The target was an alpha/beta fold hydrolase from Methanobrevibacter.

Target sequence: MKLNYVVEGKGEPLIFLHGLSDDLRYWEVLTSTLKKKYQVIRIDLRGHGESELGDDEITIDTYADDLKDLLDDLKIDAGNLIGFSLGGRCCNGFCNQISELCIFDCIDVNFCEMR

Starting nanobody (VHH), numbered sequentially along the chain: QVQLVESGGGPVEAGGSLRLSCAASGRTDGDYIMAWFRQAPGKEREFLSVLFSANDYTSIADSVKGRFTMSRDPAKITVYLQMNGLKPEDTAVYYCAADVVVRVTYGRQDVSADDWGQGTQVTVSS

The two are predicted to dock like this:
Amino acid sequence: MKLNYVVEGKGEPLIFLHGLSDDLRYWEVLTSTLKKKYQVIRIDLRGHGESELGDDEITIDTYADDLKDLLDDLKIDAGNLIGFSLGGRCCNGFCNQISELCIFDCIDVNFCEMR
Amino acid sequence: QVQLVESGGGPVEAGGSLRLSCAASGRTDGDYIMAWFRQAPGKEREFLSVLFSANDYTSIADSVKGRFTMSRDPAKITVYLQMNGLKPEDTAVYYCAADVVVRVTYGRQDVSADDWGQGTQVTVSS
Repeated sequence: MKLNYVVEGKGEPLIFLHGLSDDLRYWEVLTSTLKKKYQVIRIDLRGHGESELGDDEITIDTYADDLKDLLDDLKIDAGNLIGFSLGGRCCNGFCNQISELCIFDCIDVNFCEMR
Repeated sequence: QVQLVESGGGPVEAGGSLRLSCAASGRTDGDYIMAWFRQAPGKEREFLSVLFSANDYTSIADSVKGRFTMSRDPAKITVYLQMNGLKPEDTAVYYCAADVVVRVTYGRQDVSADDWGQGTQVTVSS
């Protein structure tokens, strides 16, 4: 299972996880500035955008496993996960699964935090 | 405003090796994403390799896998393309690129860039 993603910019990795019914384009405006300082990675969660749905039962653990596979492929073992809504639950699920390593910051962002 | 200068090209006999270098100058701090491309006469520019300095991730095009390797200098913003087992079909202008975007759709990687060097000619004689 390979997720659709875009990598751009330079520096410390920031990984962006969109919400339900969205795709990686949700983050385009925010990341256009951030890529000047950070390596920005935007992903389409399973079954969203250009990422395939697959045959697995879709749970938070499924999303977390997909994210782990992608980060391993890109050799990213530390960084910041920024999630909105469903993406926030996915990054929290991922961080719970790897808590003994505890080298990823999980930031659950929603519309209210934009104030 | 990053300036990219390729070097190390030139004539080489088939089966030989070359190491290309690309130095970046201007105000660039910390990590980067840089890539190598080539353009043979009458052909479109072809992606060869990309390197993420932050995590030392590299990707190399299938057409040169096993023969070409991308690496970097840990002390300065310089990347290398080691080319072994060179063939006449490797004759091209080789370009270093920065301000790189990597997109993966349906497992297919597409690499684009906004900053380019002037290129270095590699000519492989038979």

All structures and effects reported here came from a structural model and are plausible predictions that no experiment has checked.

The first candidate carried Y32G in CDR1 and outperformed the starting design in silico. The tyrosine had only grazed target K10, and the glycine lay just as loosely beside G9 and K10. The neighbouring binder residue I33, already resting on target E8, gained a contact with V7, while binder N55 ceased to lean on target K75. Removing a bulky ring that contributed little may have let CDR1 settle closer to the target strand bearing V7 and E8. This candidate became the parent.

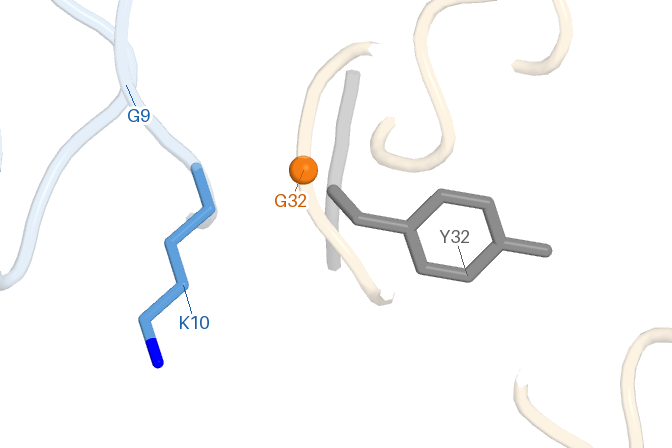
Y32G beside target G9 and K10, with the old side chain in gray, the new one in orange and target residues in blue. These views use one predicted model apiece and draw its polar contacts as dashes; only those that persist from model to model count as bonds in the text.

D29N, also in CDR1, left predicted affinity essentially unchanged. Both aspartate and asparagine made only marginal contact with target K10. An acid near a lysine can be favourable, but this one formed no salt bridge in the parent, so neutralizing it probably cost little. The parent was retained.

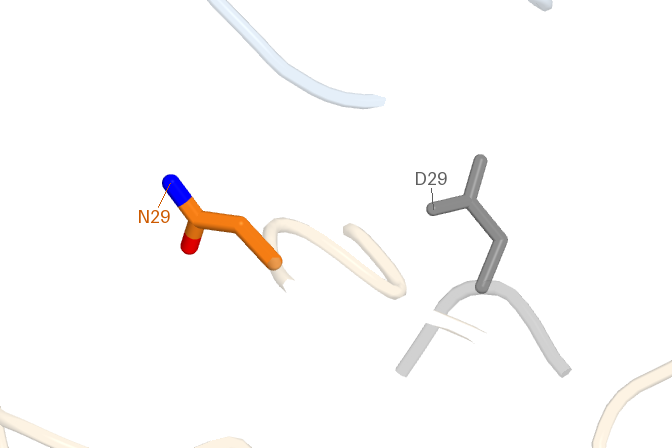
D29N, with the old binder superimposed on the new pose and no target residue near enough to be drawn.

In CDR3, V104L performed on a par with the parent in silico. The valine lay against target Y5 and formed a main-chain hydrogen bond with it, as paired β-strands do. Leucine preserved both interactions and also reached target K2. Elsewhere, binder F52 came into contact with target L74, and binder R103 was no longer close to the like-charged target R42. These apparently favourable changes yielded no net benefit, and the mutation was not kept.

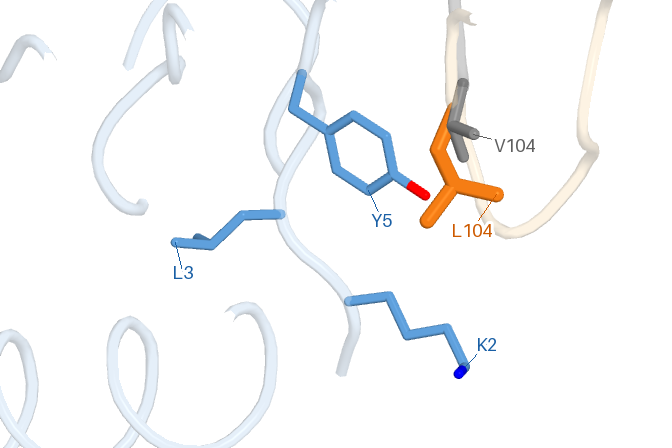
V104L with target K2, L3 and Y5.

Predicted affinity decreased with D31W/V104N, which paired a CDR1 mutation with one in CDR3. Binder D31 had been in slight contact with target K10, whereas the tryptophan found no stable partner. N104 kept the main-chain hydrogen bond and the contact with target Y5, but the binder's overall pose shifted. A polar amide may suit the aromatic face of Y5 less well than an aliphatic group does, or the large indole may have been hard to accommodate in CDR1. The two effects could not be separated, and both mutations were discarded.

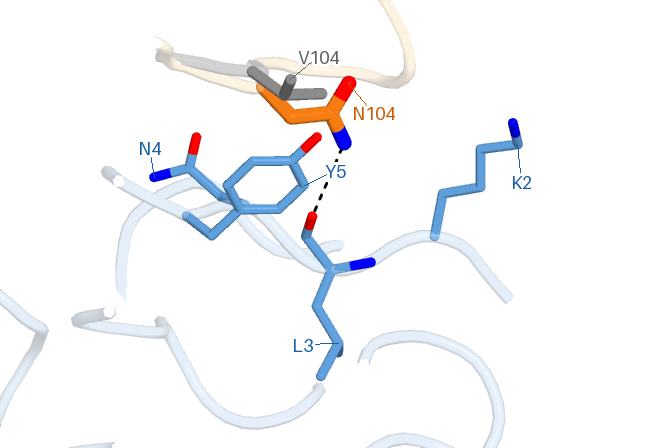
V104N, from the D31W/V104N candidate, with target K2, L3, N4 and Y5.

The CDR3 mutation V102Y produced a predicted gain. Valine at this position had been held to the target by a main-chain hydrogen bond with V7. Tyrosine retained that bond and laid its side chain against target Y5 and V7. Alternate residues of a β-strand point to the same side, so these two offer a continuous, largely hydrophobic patch. The ring probably helped by covering a surface that the short valine could not reach. The candidate became the parent, now carrying Y32G/V102Y.

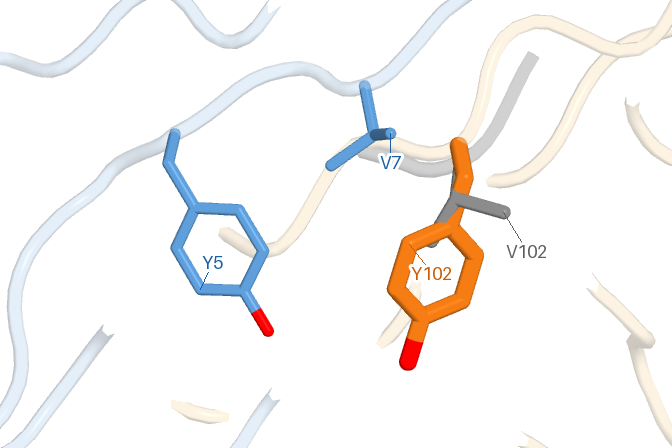
V102Y with target Y5 and V7.

N55F/Y102W, spanning CDR2 and CDR3, underperformed the parent by a wide margin in silico. The model could not place this binder reliably, so its contacts could not be assessed. In the parent, N55 hydrogen-bonded to the backbone of target L74 and K75, where a helix gives way to a loop, and a phenylalanine side chain cannot make such bonds. Tryptophan may also have been too large for the site that binder Y102 occupied on target Y5 and V7. Either mutation could have caused the loss, and neither was kept.

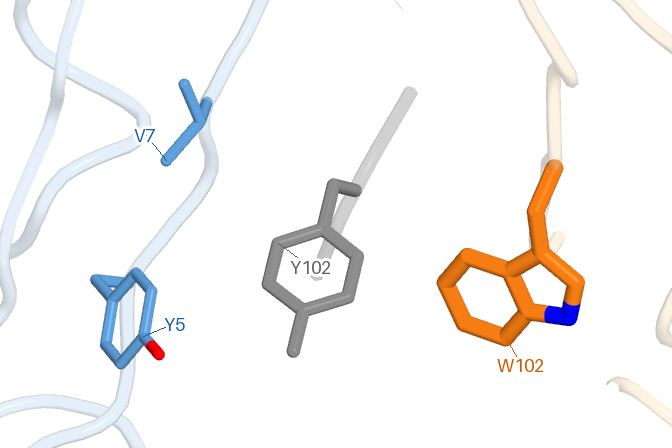
Y102W with target Y5 and V7, the variant being superimposed on the parent's pose.

D31I in CDR1 brought neither a predicted gain nor a loss. In the current parent, D31 formed a salt bridge with target K10, and isoleucine reduced this to a glancing contact. Meanwhile, a hydrogen bond to K10 passed from the backbone of binder T28 to that of D29. The salt bridge thus appeared dispensable, perhaps because exposed ion pairs compete with water and the loop could engage the lysine in other ways. The parent stayed as it was.

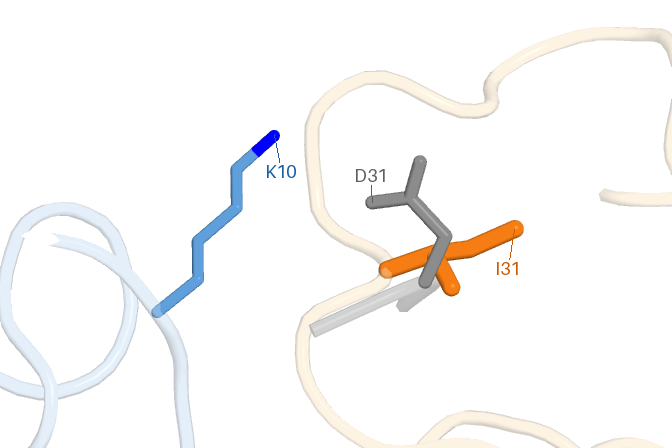
D31I with target K10.

The CDR2 double mutation F52G/A54G caused a large decrease in predicted affinity. No dependable binding pose emerged. In the parent, F52 rested on target V7 and A54 on target Q39, and glycine removed both side chains. The loss of a hydrophobic ring from V7 was a plausible cause, as was the extra flexibility that two nearby glycines give a loop. The contribution of each mutation remained unresolved, and the candidate was dropped.

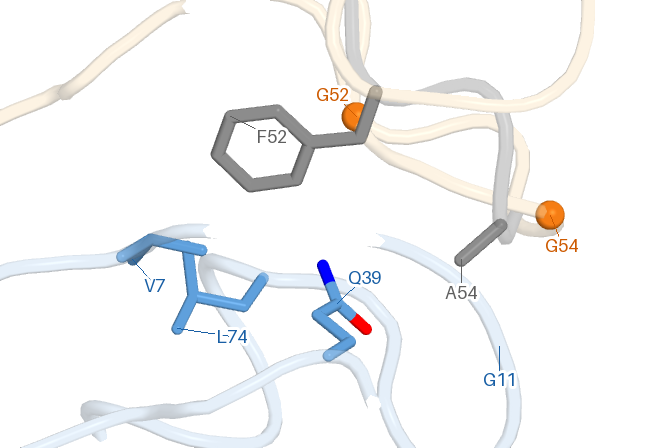
F52G/A54G with target V7, G11, Q39 and L74.

With A54D in CDR2, predicted affinity held steady. The alanine's contact with target Q39 was replaced by contacts with K10 and G11, including a hydrogen bond to the G11 backbone. A short carboxylate can suit a loop with exposed backbone amides and a nearby lysine, but it must shed water to bind, and the exchange apparently balanced out. Position 54 therefore tolerated a charged residue without benefiting from it, and alanine was retained.

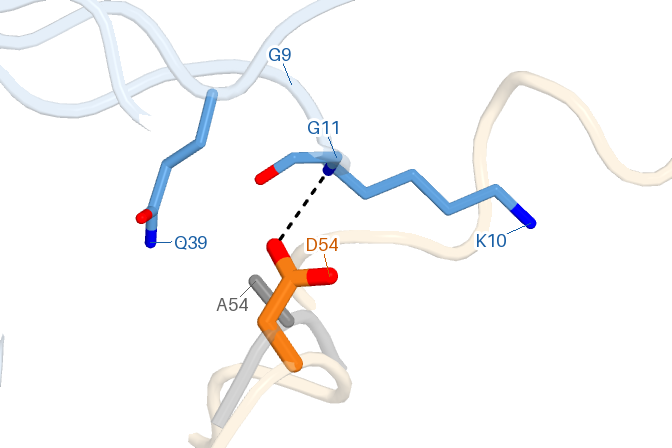
A54D with target G9, K10, G11 and Q39.

G32Q/G107P, in CDR1 and CDR3 respectively, matched the parent in silico. Q32 brushed target K10, where the glycine had brushed both G9 and K10, and P107 gave up the faint contact of G107 with target K2. The salt bridge to K10 moved from binder D31 to D29. Binder Y57 and Y106 gained contacts with target D73 and K2 respectively, while A54 lost its contact with Q39. The result suggested that position 32 did not strictly need glycine, and that the earlier gain there owed more to removing the aromatic ring. Neither mutation was carried forward.

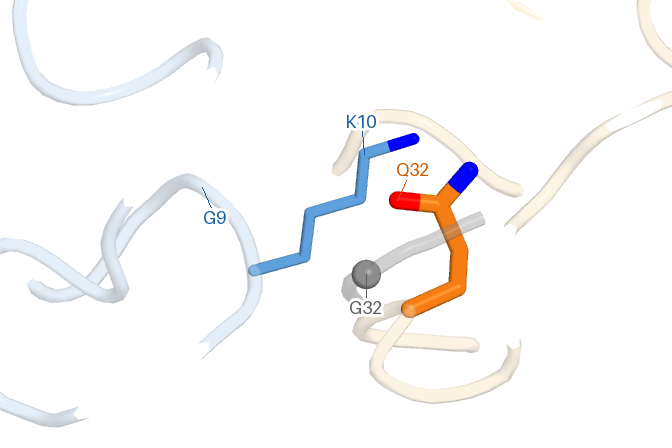
G32Q, from the G32Q/G107P candidate, with target G9 and K10.

A large predicted loss followed Y102F/G107S, both in CDR3. The position of the binder on the target became uncertain. Phenylalanine removed only the hydroxyl from the ring that had covered target Y5 and V7, and serine replaced a glycine that was scarcely in contact with target K2. The parent's contacts did not explain so large an effect, since no hydrogen bond to the target had been seen for that hydroxyl. The parent was kept.

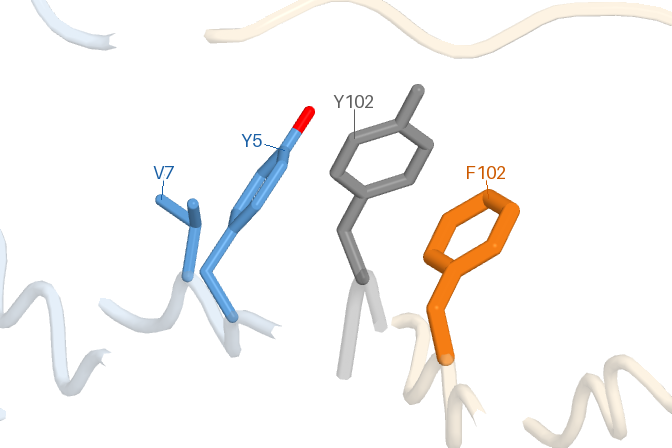
Y102F with target Y5 and V7, the variant being overlaid on the parent's pose.

The conservative CDR1 mutation I33L had no appreciable effect on predicted affinity. Leucine sat against target V7 and E8, as isoleucine had. The site appeared to accept an aliphatic side chain of this size regardless of where it branched, and I33 stayed in the parent.

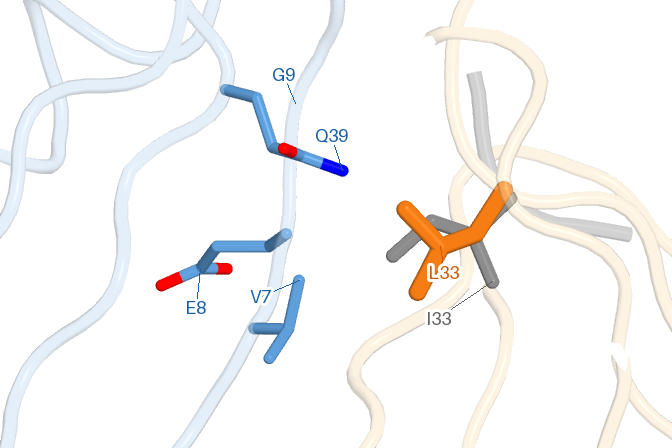
I33L with target V7, E8, G9 and Q39.

V101T in CDR3 was neutral in silico. Threonine, which is close to valine in shape, preserved the contact with target E8 and added a hydrogen bond to it. A hydroxyl is a natural partner for glutamate, but the new bond may only have repaid the cost of displacing water from both groups. The candidate did not replace the parent.

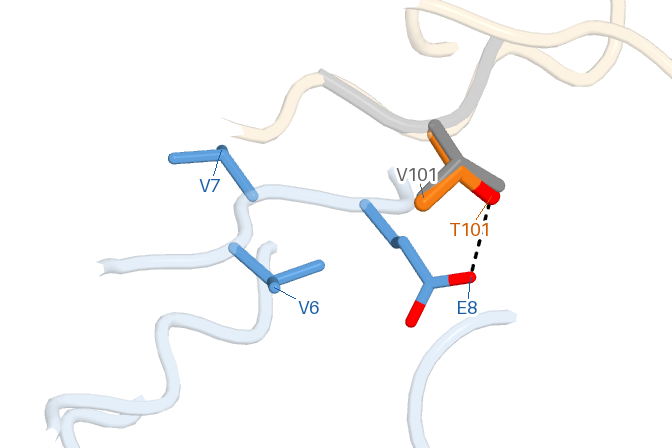
V101T with target V6, V7 and E8.

Predicted affinity fell sharply for Y102F/R103S, at adjacent CDR3 positions. The model gave no trustworthy arrangement of the complex. In the parent, R103 lay across target V6, although near the like-charged R42. Serine would have removed any repulsion, but also the long aliphatic stem available to cover V6. Y102F was common to this candidate and Y102F/G107S, which cast suspicion on it. However, it was never tested alone, and valine had supported a pose without any hydroxyl at position 102. The parent was again retained.

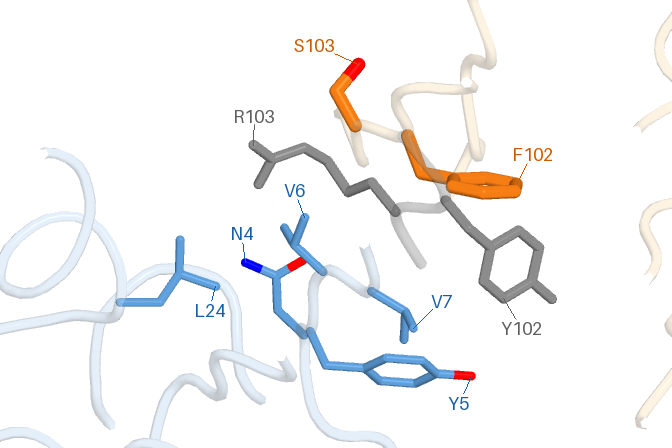
Y102F/R103S superimposed on the parent's pose, with target N4, Y5, V6, V7 and L24.

V101T/Y106G, both in CDR3, increased predicted affinity. T101 again rested on target E8 and hydrogen-bonded to it. Binder Y106 had formed a hydrogen bond with target E50, whereas the glycine only skimmed K2. Because V101T alone had been neutral, the gain probably depended on Y106G, either by itself or together with the threonine. The contacts did not explain why giving up a hydrogen bond helped, although removing the ring may have let the loop adopt a less strained shape. Both mutations were adopted.

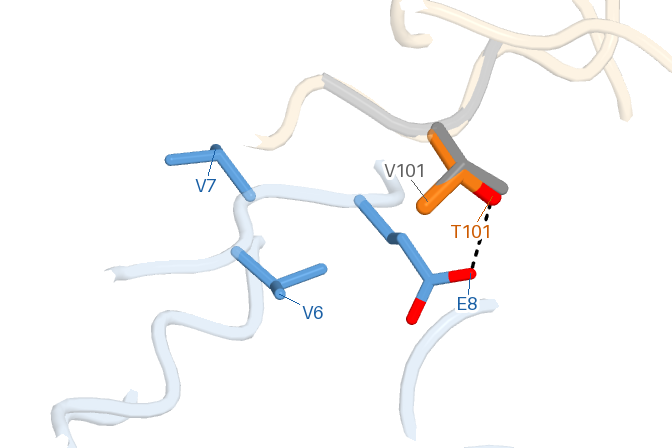
V101T, from the V101T/Y106G candidate, with target V6, V7 and E8.

The best design overall carried Y32G/V101T/V102Y/Y106G. It far outperformed the starting nanobody in silico, and its interface was modelled with confidence.

Final sequence: QVQLVESGGGPVEAGGSLRLSCAASGRTDGDGIMAWFRQAPGKEREFLSVLFSANDYTSIADSVKGRFTMSRDPAKITVYLQMNGLKPEDTAVYYCAADVTYRVTGGRQDVSADDWGQGTQVTVSS

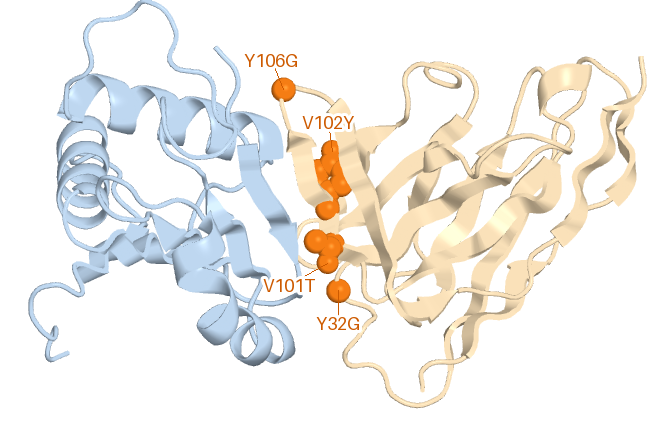
The final complex, with the target in pale blue, the binder in pale orange and the side chains that differ from the start as orange spheres.

Taken together, the predictions favoured a binder whose CDR3 ran along the target strand from N4 to E8, with main-chain hydrogen bonds from binder Y102 to V7 and from V104 to Y5. The preferred side chains were tyrosine at 102 to cover target Y5 and V7, valine or leucine at 104 against Y5, and threonine or valine at 101 against E8. Binder R103 covered target V6, while T105 hydrogen-bonded to N4 and touched E50. Around this core, the favoured design kept an aliphatic residue at 33 and an aromatic F52 on target V7, Y57 on L74, and the amide of N55 on the backbone of L74 and K75. Binder positions 29, 31 and 54, near the target's K10 loop, tolerated changes of charge, and new hydrogen bonds alone brought no predicted gain.

The predictions also favoured glycine over tyrosine at the peripheral positions 32 and 106, the latter tested only alongside T101. They argued against replacing Y102 with phenylalanine or tryptophan, putting a nonpolar ring at 55, stripping the side chains from 52 and 54, shortening R103, or combining a bulky residue at 31 with a polar one at 104. Each of these cautions rested on double mutants, so the individual mutations responsible remained uncertain.